# Nanobody design against a bacterial XRE family transcriptional regulator

The surface covered by this nanobody (VHH) was mostly helical, formed by one stretch from the middle of a bacterial XRE family transcriptional regulator and another near the end of its sequence. It mixed charged side chains with small polar and aliphatic ones.

Target sequence: MFGDYFKELRKSKDVTQKQIADAIGKSTMLISGIETGKNGPFTEADLESVSEVLSLSEVEKKQLFIEAAKAKGTLPIHLLDYVIKHDEVFCLLEILAQRKLEGTSLTEIVRYAKEIE

Starting nanobody: DVQLVESGGGLVQPGGSLRLSCAYSGSLSKNYVIDWYRQAPGKERELVAGIAYDENSPADSTNYADSVKGRFTISRDSAKNTVYLQMNSLKPEDTAVYYCNAFFVNGVVAYEYWGQGTQVTVSS

All structures and outcomes here were computed, with designs judged on their predicted interfaces and nothing measured. Numbering is sequential along each chain and follows no antibody scheme. Every replacement was made in the nanobody, and each step was compared with the parent sequence, the best design up to that point.

## 1. Positions 35 and 104

The first step changed aspartate 35 to serine and phenylalanine 104 to tyrosine. Asp35, in CDR1, had formed a salt bridge with target Arg111, while Phe104, in CDR3, only grazed target Thr107.

The variant ranked about the same and was not kept. Both new side chains made only marginal contact, but nanobody Tyr37 gained a hydrogen bond to Arg111, which may have offset the lost salt bridge.

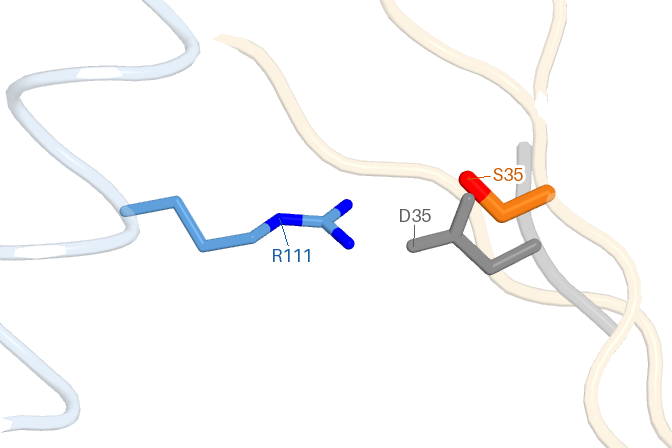
Aspartate 35 to serine beside target Arg111, with the old side chain gray, the new one orange and the target blue. Each close-up shows one of several predicted models, with close polar atoms joined by dashes; only those that persist from model to model count as bonds in the text.

## 2. Position 28

Next came leucine 28 to phenylalanine, at a CDR1 position with no consistent target contact.

The ranking held level, and leucine stayed. The ring did not engage the target either, so its extra bulk presumably had nothing to act on.

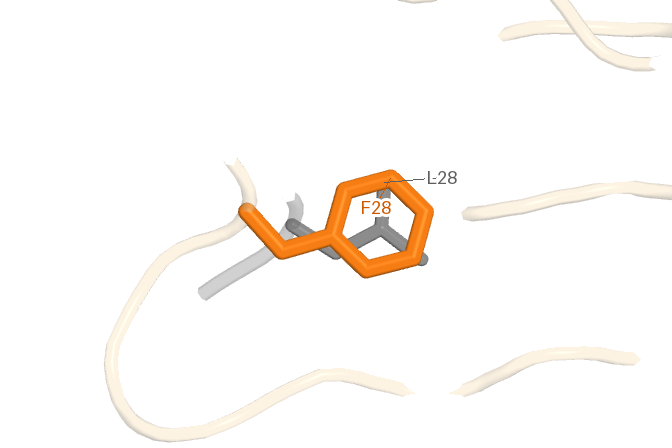
Leucine 28 to phenylalanine, with no target residue near enough to draw.

## 3. Position 32

This step changed tyrosine 32 to tryptophan in CDR1, where the tyrosine had just brushed target Thr104.

The design ranked much as before and was set aside. Tryptophan made the same glancing contact, suggesting that a larger ring here added little interface.

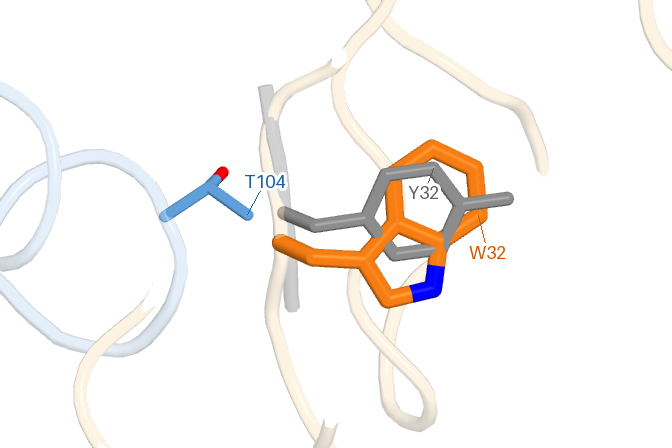
Tyrosine 32 to tryptophan near target Thr104.

## 4. Position 33

The replacement was valine 33 to leucine, also in CDR1. Valine had rested against target Glu108.

This design ranked better and became the parent sequence. Leu33 kept that contact and also reached target Thr104, Thr107 and Arg111. Its extra length probably filled the space between successive helical turns, where threonine methyl groups and the hydrocarbon stems of charged residues can accommodate a nonpolar side chain.

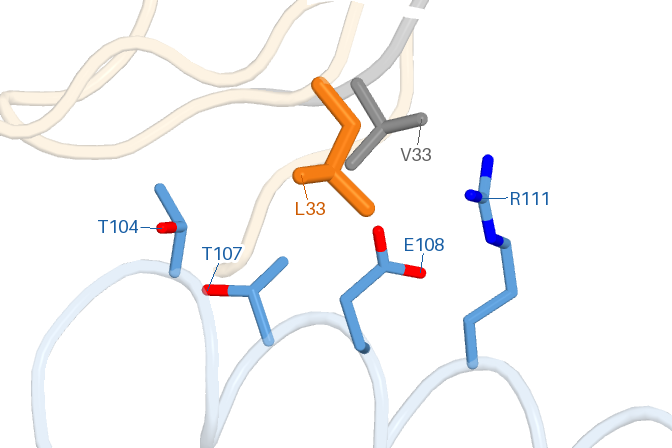
Valine 33 to leucine among target Thr104, Thr107, Glu108 and Arg111.

## 5. Positions 53 and 107

Tyrosine 53 to phenylalanine in CDR2 was paired with glycine 107 to serine in CDR3. The old residues had lightly touched target Thr104 and Gln63, respectively.

The pair ranked far worse and was discarded. The prediction could not place the nanobody reliably, leaving no new contacts to interpret. Such faint original contacts did not explain the drop, and neither replacement could be singled out.

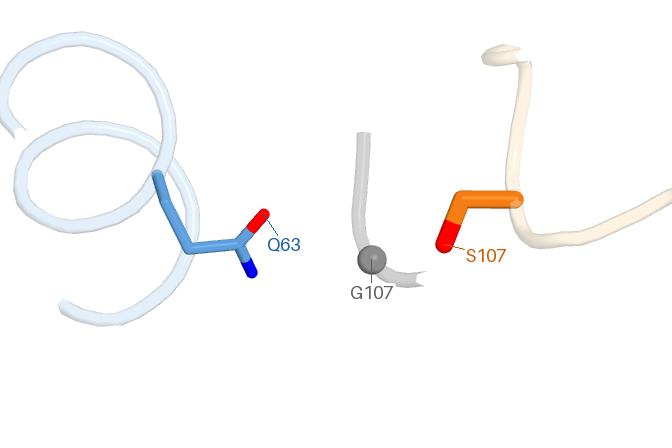
Glycine 107 to serine near target Gln63, with the variant laid onto the earlier design's pose.

## 6. Positions 52 and 108

This step combined alanine 52 to arginine in CDR2 with valine 108 to tyrosine in CDR3. Ala52 had lain against target Thr104. Val108 had contacted target Lys62, Gln63 and Ile66, with a backbone hydrogen bond to Gln63.

The combination ranked better, and both replacements were carried forward. Arg52 still met Thr104 and added packing and a salt bridge with target Glu108, although it sat near the like charge of target Arg111. Tyr108 lay along target Gln63, Ile66, Glu67 and Lys70, hydrogen bonding to Glu67 and Lys70. Nanobody Val109 picked up Lys62, while nanobody Asp54 lost its hydrogen bond to the Thr104 backbone. Either new side chain could have driven the gain.

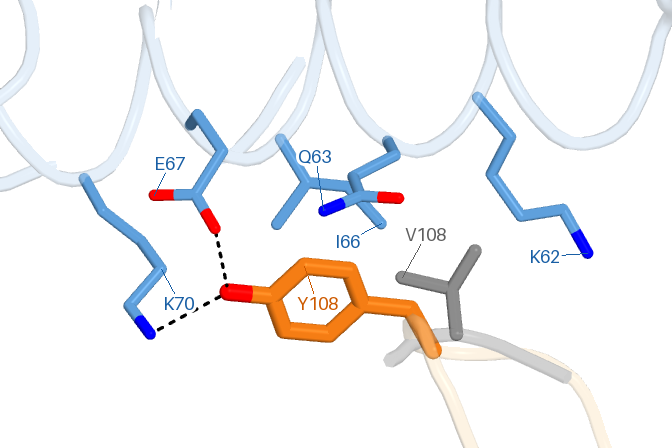
Valine 108 to tyrosine beside target Lys62, Gln63, Ile66, Glu67 and Lys70.

## 7. Position 107

Here the change was glycine 107 to alanine, at the CDR3 position that skimmed target Gln63.

The result ranked better, so Ala107 entered the parent sequence. Its contact with Gln63 remained marginal and did not explain the gain. Alanine may have steadied the loop by restricting its backbone, though that would not account for the result with serine in step 5.

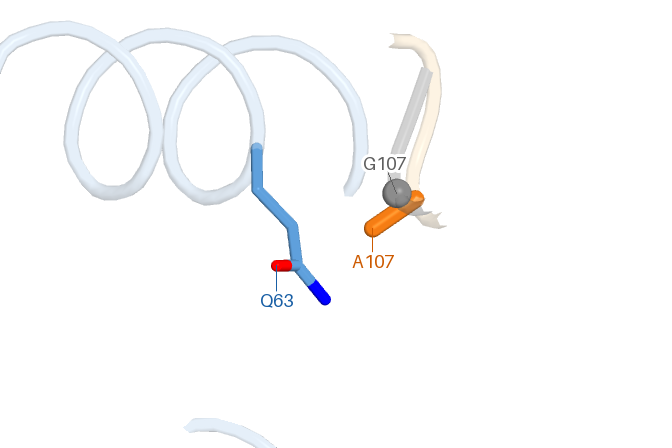
Glycine 107 to alanine near target Gln63.

## 8. Position 35

The replacement was aspartate 35 to leucine, at the CDR1 salt bridge with target Arg111.

It ranked worse, and aspartate was retained. Leu35 lay against Arg111 but could not pair with its charge, the likely cost. Nearby, nanobody Asn31 left target Gly103, Asp54 met target Thr104, and Arg52 moved away from Arg111 and hydrogen bonded to target Ser105.

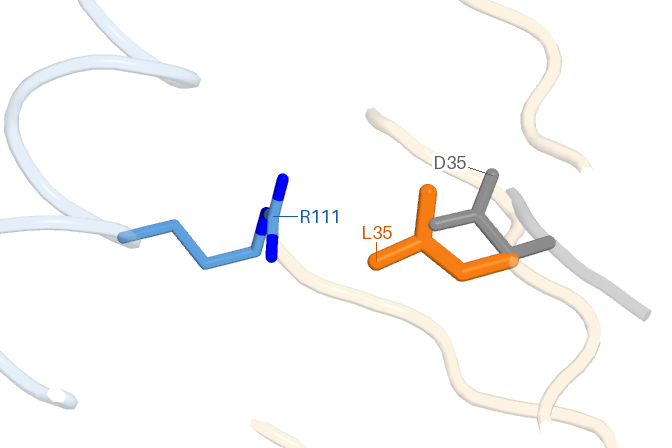
Aspartate 35 to leucine beside target Arg111.

## 9. Position 108

This step took tyrosine 108 to valine, the starting residue. The tyrosine had spanned target Gln63, Ile66, Glu67 and Lys70.

The reversion ranked worse and was dropped. Val108 contacted target Lys62, Gln63 and Ile66 but lost Glu67 and Lys70, while nanobody Asn101 regained a hydrogen bond to target Arg111. This isolated a benefit from Tyr108, probably its reach and hydrogen bonding, but left the contribution of Arg52 unknown.

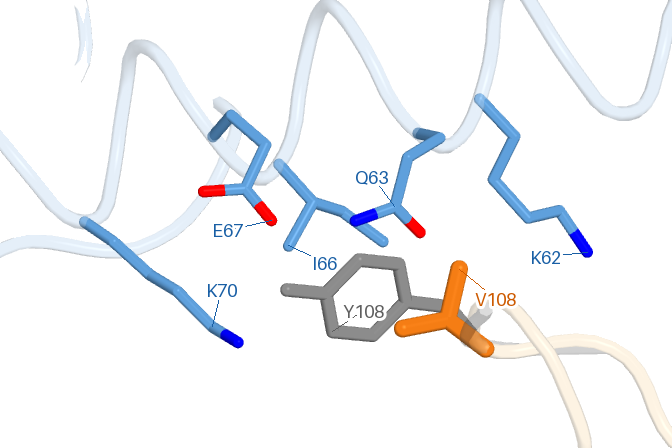
Tyrosine 108 to valine beside target Lys62, Gln63, Ile66, Glu67 and Lys70.

## 10. Position 33

Next was leucine 33 to tyrosine, where the leucine had nestled among target Thr104, Thr107, Glu108 and Arg111.

The ranking was far worse, and leucine remained. Tyr33 hydrogen bonded to Thr104 and Glu108 but no longer lay against Thr107 or Arg111. That arginine instead gained a hydrogen bond from nanobody Asn101 and a salt bridge from nanobody Glu112. The long, rigid ring apparently fitted poorly, at a cost the added polar contacts did not repay.

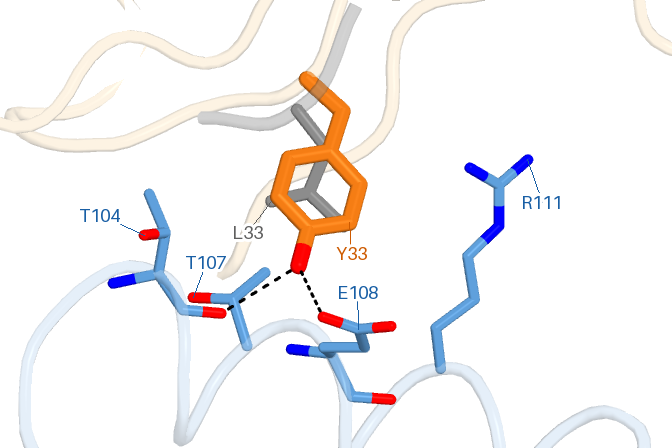
Leucine 33 to tyrosine among target Thr104, Thr107, Glu108 and Arg111.

## 11. Position 105

This step changed valine 105 to isoleucine in CDR3, where valine had leaned on target Val110.

The two designs ranked about equally, so the parent sequence stood. Ile105 kept Val110 and also reached target Thr107. Either branched side chain seemed adequate for this nonpolar patch.

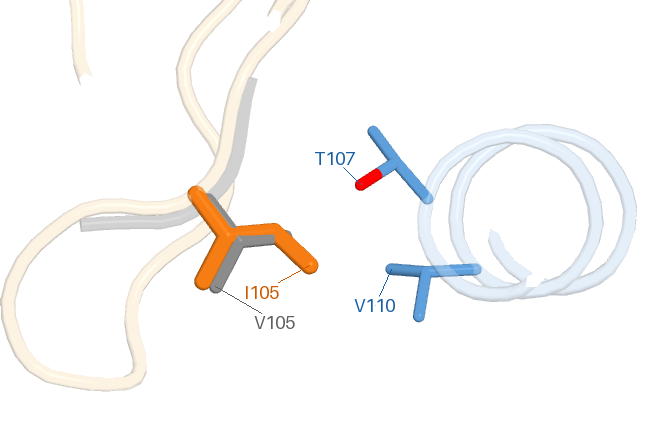
Valine 105 to isoleucine beside target Thr107 and Val110.

## 12. Position 35

The change was aspartate 35 to alanine, again at the salt bridge with target Arg111.

This variant ranked worse and was not adopted. Ala35 had no lasting target contact, nanobody Leu33 lost Arg111, and nanobody Tyr108 no longer rested on target Lys70. New polar contacts to Arg111 from nanobody Asn101 and Glu112 did not compensate. With leucine and alanine both ranking worse, and serine tolerated in the paired change of step 1, the position appeared to favor polarity without strictly requiring a charge.

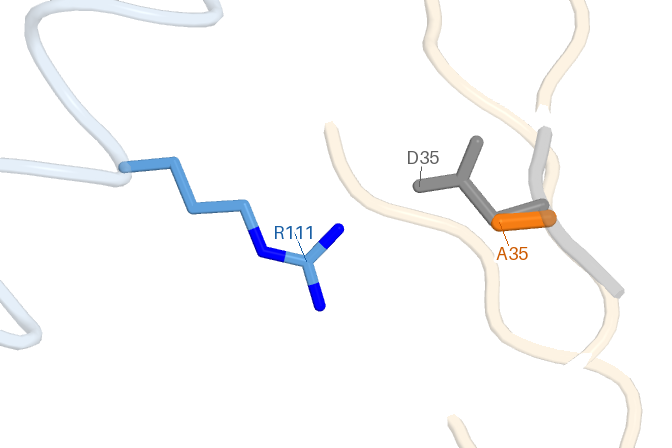
Aspartate 35 to alanine beside target Arg111.

## 13. Positions 103 and 109

Phenylalanine 103 to histidine accompanied valine 109 to tryptophan, both in CDR3. Phe103 had covered target Thr107, Val110, Arg111 and Lys114, and Val109 had sat against target Val59.

Together they ranked far worse, and neither was kept. His103 retained only Arg111, Trp109 spread over target Glu58, Val59 and Lys62, and nanobody Tyr108 lost its hold on target Lys70. The smaller, more polar histidine may have given up important packing, or the bulky tryptophan may have displaced the loop; the step could not separate these effects.

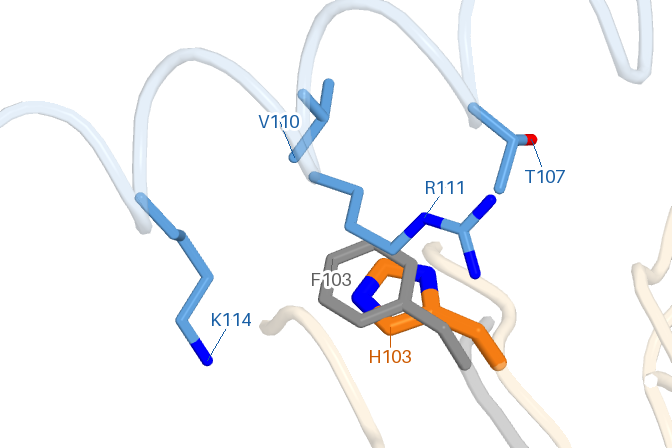
Phenylalanine 103 to histidine beside target Thr107, Val110, Arg111 and Lys114.

## 14. Position 108

This replacement was tyrosine 108 to isoleucine, at the CDR3 residue that hydrogen bonded to target Glu67 and Lys70.

The design ranked worse, leaving tyrosine in place. Ile108 contacted only target Lys62 and Ile66. Like valine, it offered nonpolar packing but lacked the length and hydroxyl to engage the charged pair, which probably explained the decline.

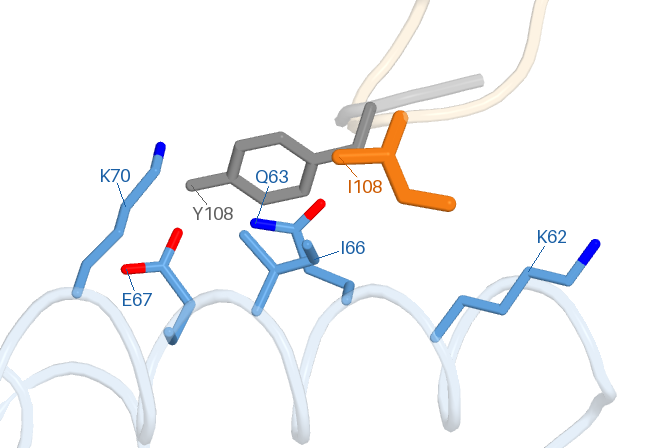
Tyrosine 108 to isoleucine beside target Lys62, Gln63, Ile66, Glu67 and Lys70.

## 15. Positions 31 and 108

Asparagine 31 to serine in CDR1 came with tyrosine 108 to lysine in CDR3. Asn31 had rested on target Gly103, and Tyr108 had stretched from target Gln63 to Lys70.

The outcome was a far worse ranking, and the pair was rejected. Ser31 preserved the Gly103 contact. Lys108 touched target Ile66 and formed a salt bridge with target Glu67, but brought a positive charge near Lys70. Repulsion and lost ring packing were plausible causes, although a cost from Ser31 could not be excluded.

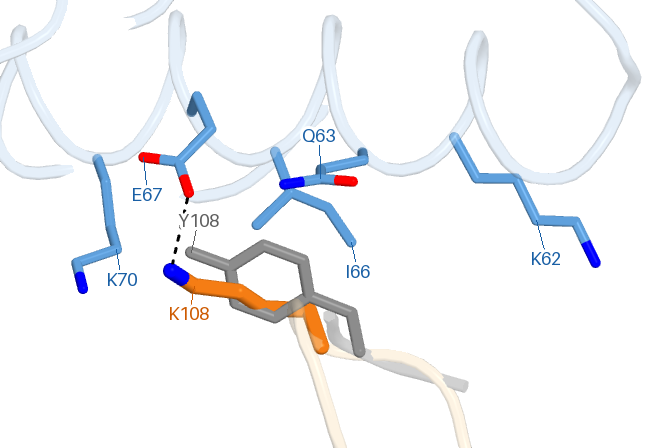
Tyrosine 108 to lysine beside target Lys62, Gln63, Ile66, Glu67 and Lys70.

## 16. Positions 53 and 101

This step joined tyrosine 53 to glycine in CDR2 with asparagine 101 to serine in CDR3. In the parent sequence, these residues only grazed target Thr104 and Arg111, respectively.

The ranking was essentially unchanged, and the parent sequence stood. Gly53 stayed peripheral and Ser101 made no consistent contact, while nanobody Asp54 gained contact with target Gly103 and a hydrogen bond to Thr104. Either the old side chains mattered little or Asp54 made up for them.

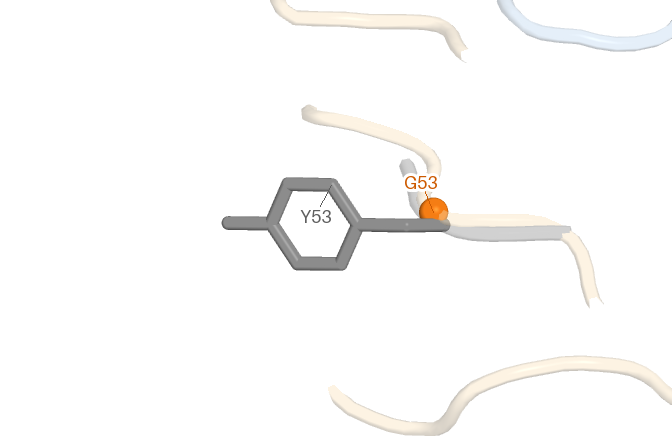
Tyrosine 53 to glycine, with no target residue near enough to draw.

## The final design and what the target favored

The best design was the one from step 7, carrying Leu33, Arg52, Ala107 and Tyr108. It ranked far better than the starting nanobody, and its interface was predicted with confidence.

Final nanobody: DVQLVESGGGLVQPGGSLRLSCAYSGSLSKNYLIDWYRQAPGKERELVAGIRYDENSPADSTNYADSVKGRFTISRDSAKNTVYLQMNSLKPEDTAVYYCNAFFVNAYVAYEYWGQGTQVTVSS

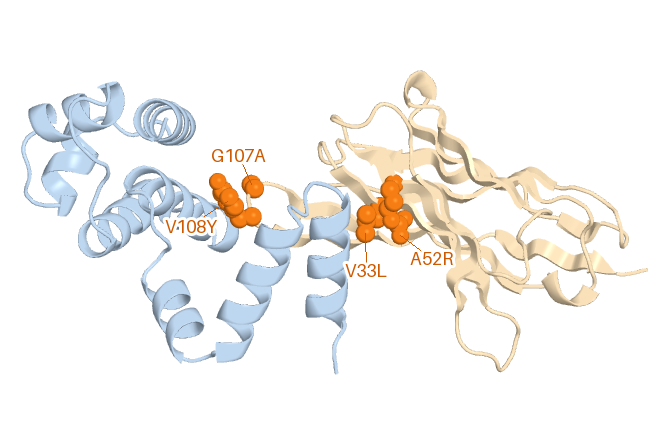
The final complex, with the target pale blue, the nanobody pale orange and side chains that differ from the start as orange spheres.

On the target helix bearing Thr104, Thr107, Glu108 and Arg111, the predictions favored a medium aliphatic side chain at nanobody position 33, with leucine ahead of valine and well ahead of tyrosine. Position 35 suited a polar residue facing Arg111, with aspartate the best supported. Nanobody Phe103 covered the patch around target Val110, and Arg52 paired with target Glu108, though neither was tested alone.

On the other helix, the predictions favored tyrosine at nanobody position 108, where a ring could lie on target Ile66 and a hydroxyl could both donate and accept hydrogen bonds beside Glu67 and Lys70. Alanine was preferred to glycine at nanobody position 107, for reasons the contacts did not reveal.

The predictions argued against nonpolar residues at nanobody position 35, tyrosine at 33 and aliphatic residues at 108. They also disfavored Phe53 with Ser107, His103 with Trp109, and Ser31 with Lys108, each only as a pair. Added bulk at nanobody positions 28, 32 and 105 brought no predicted benefit.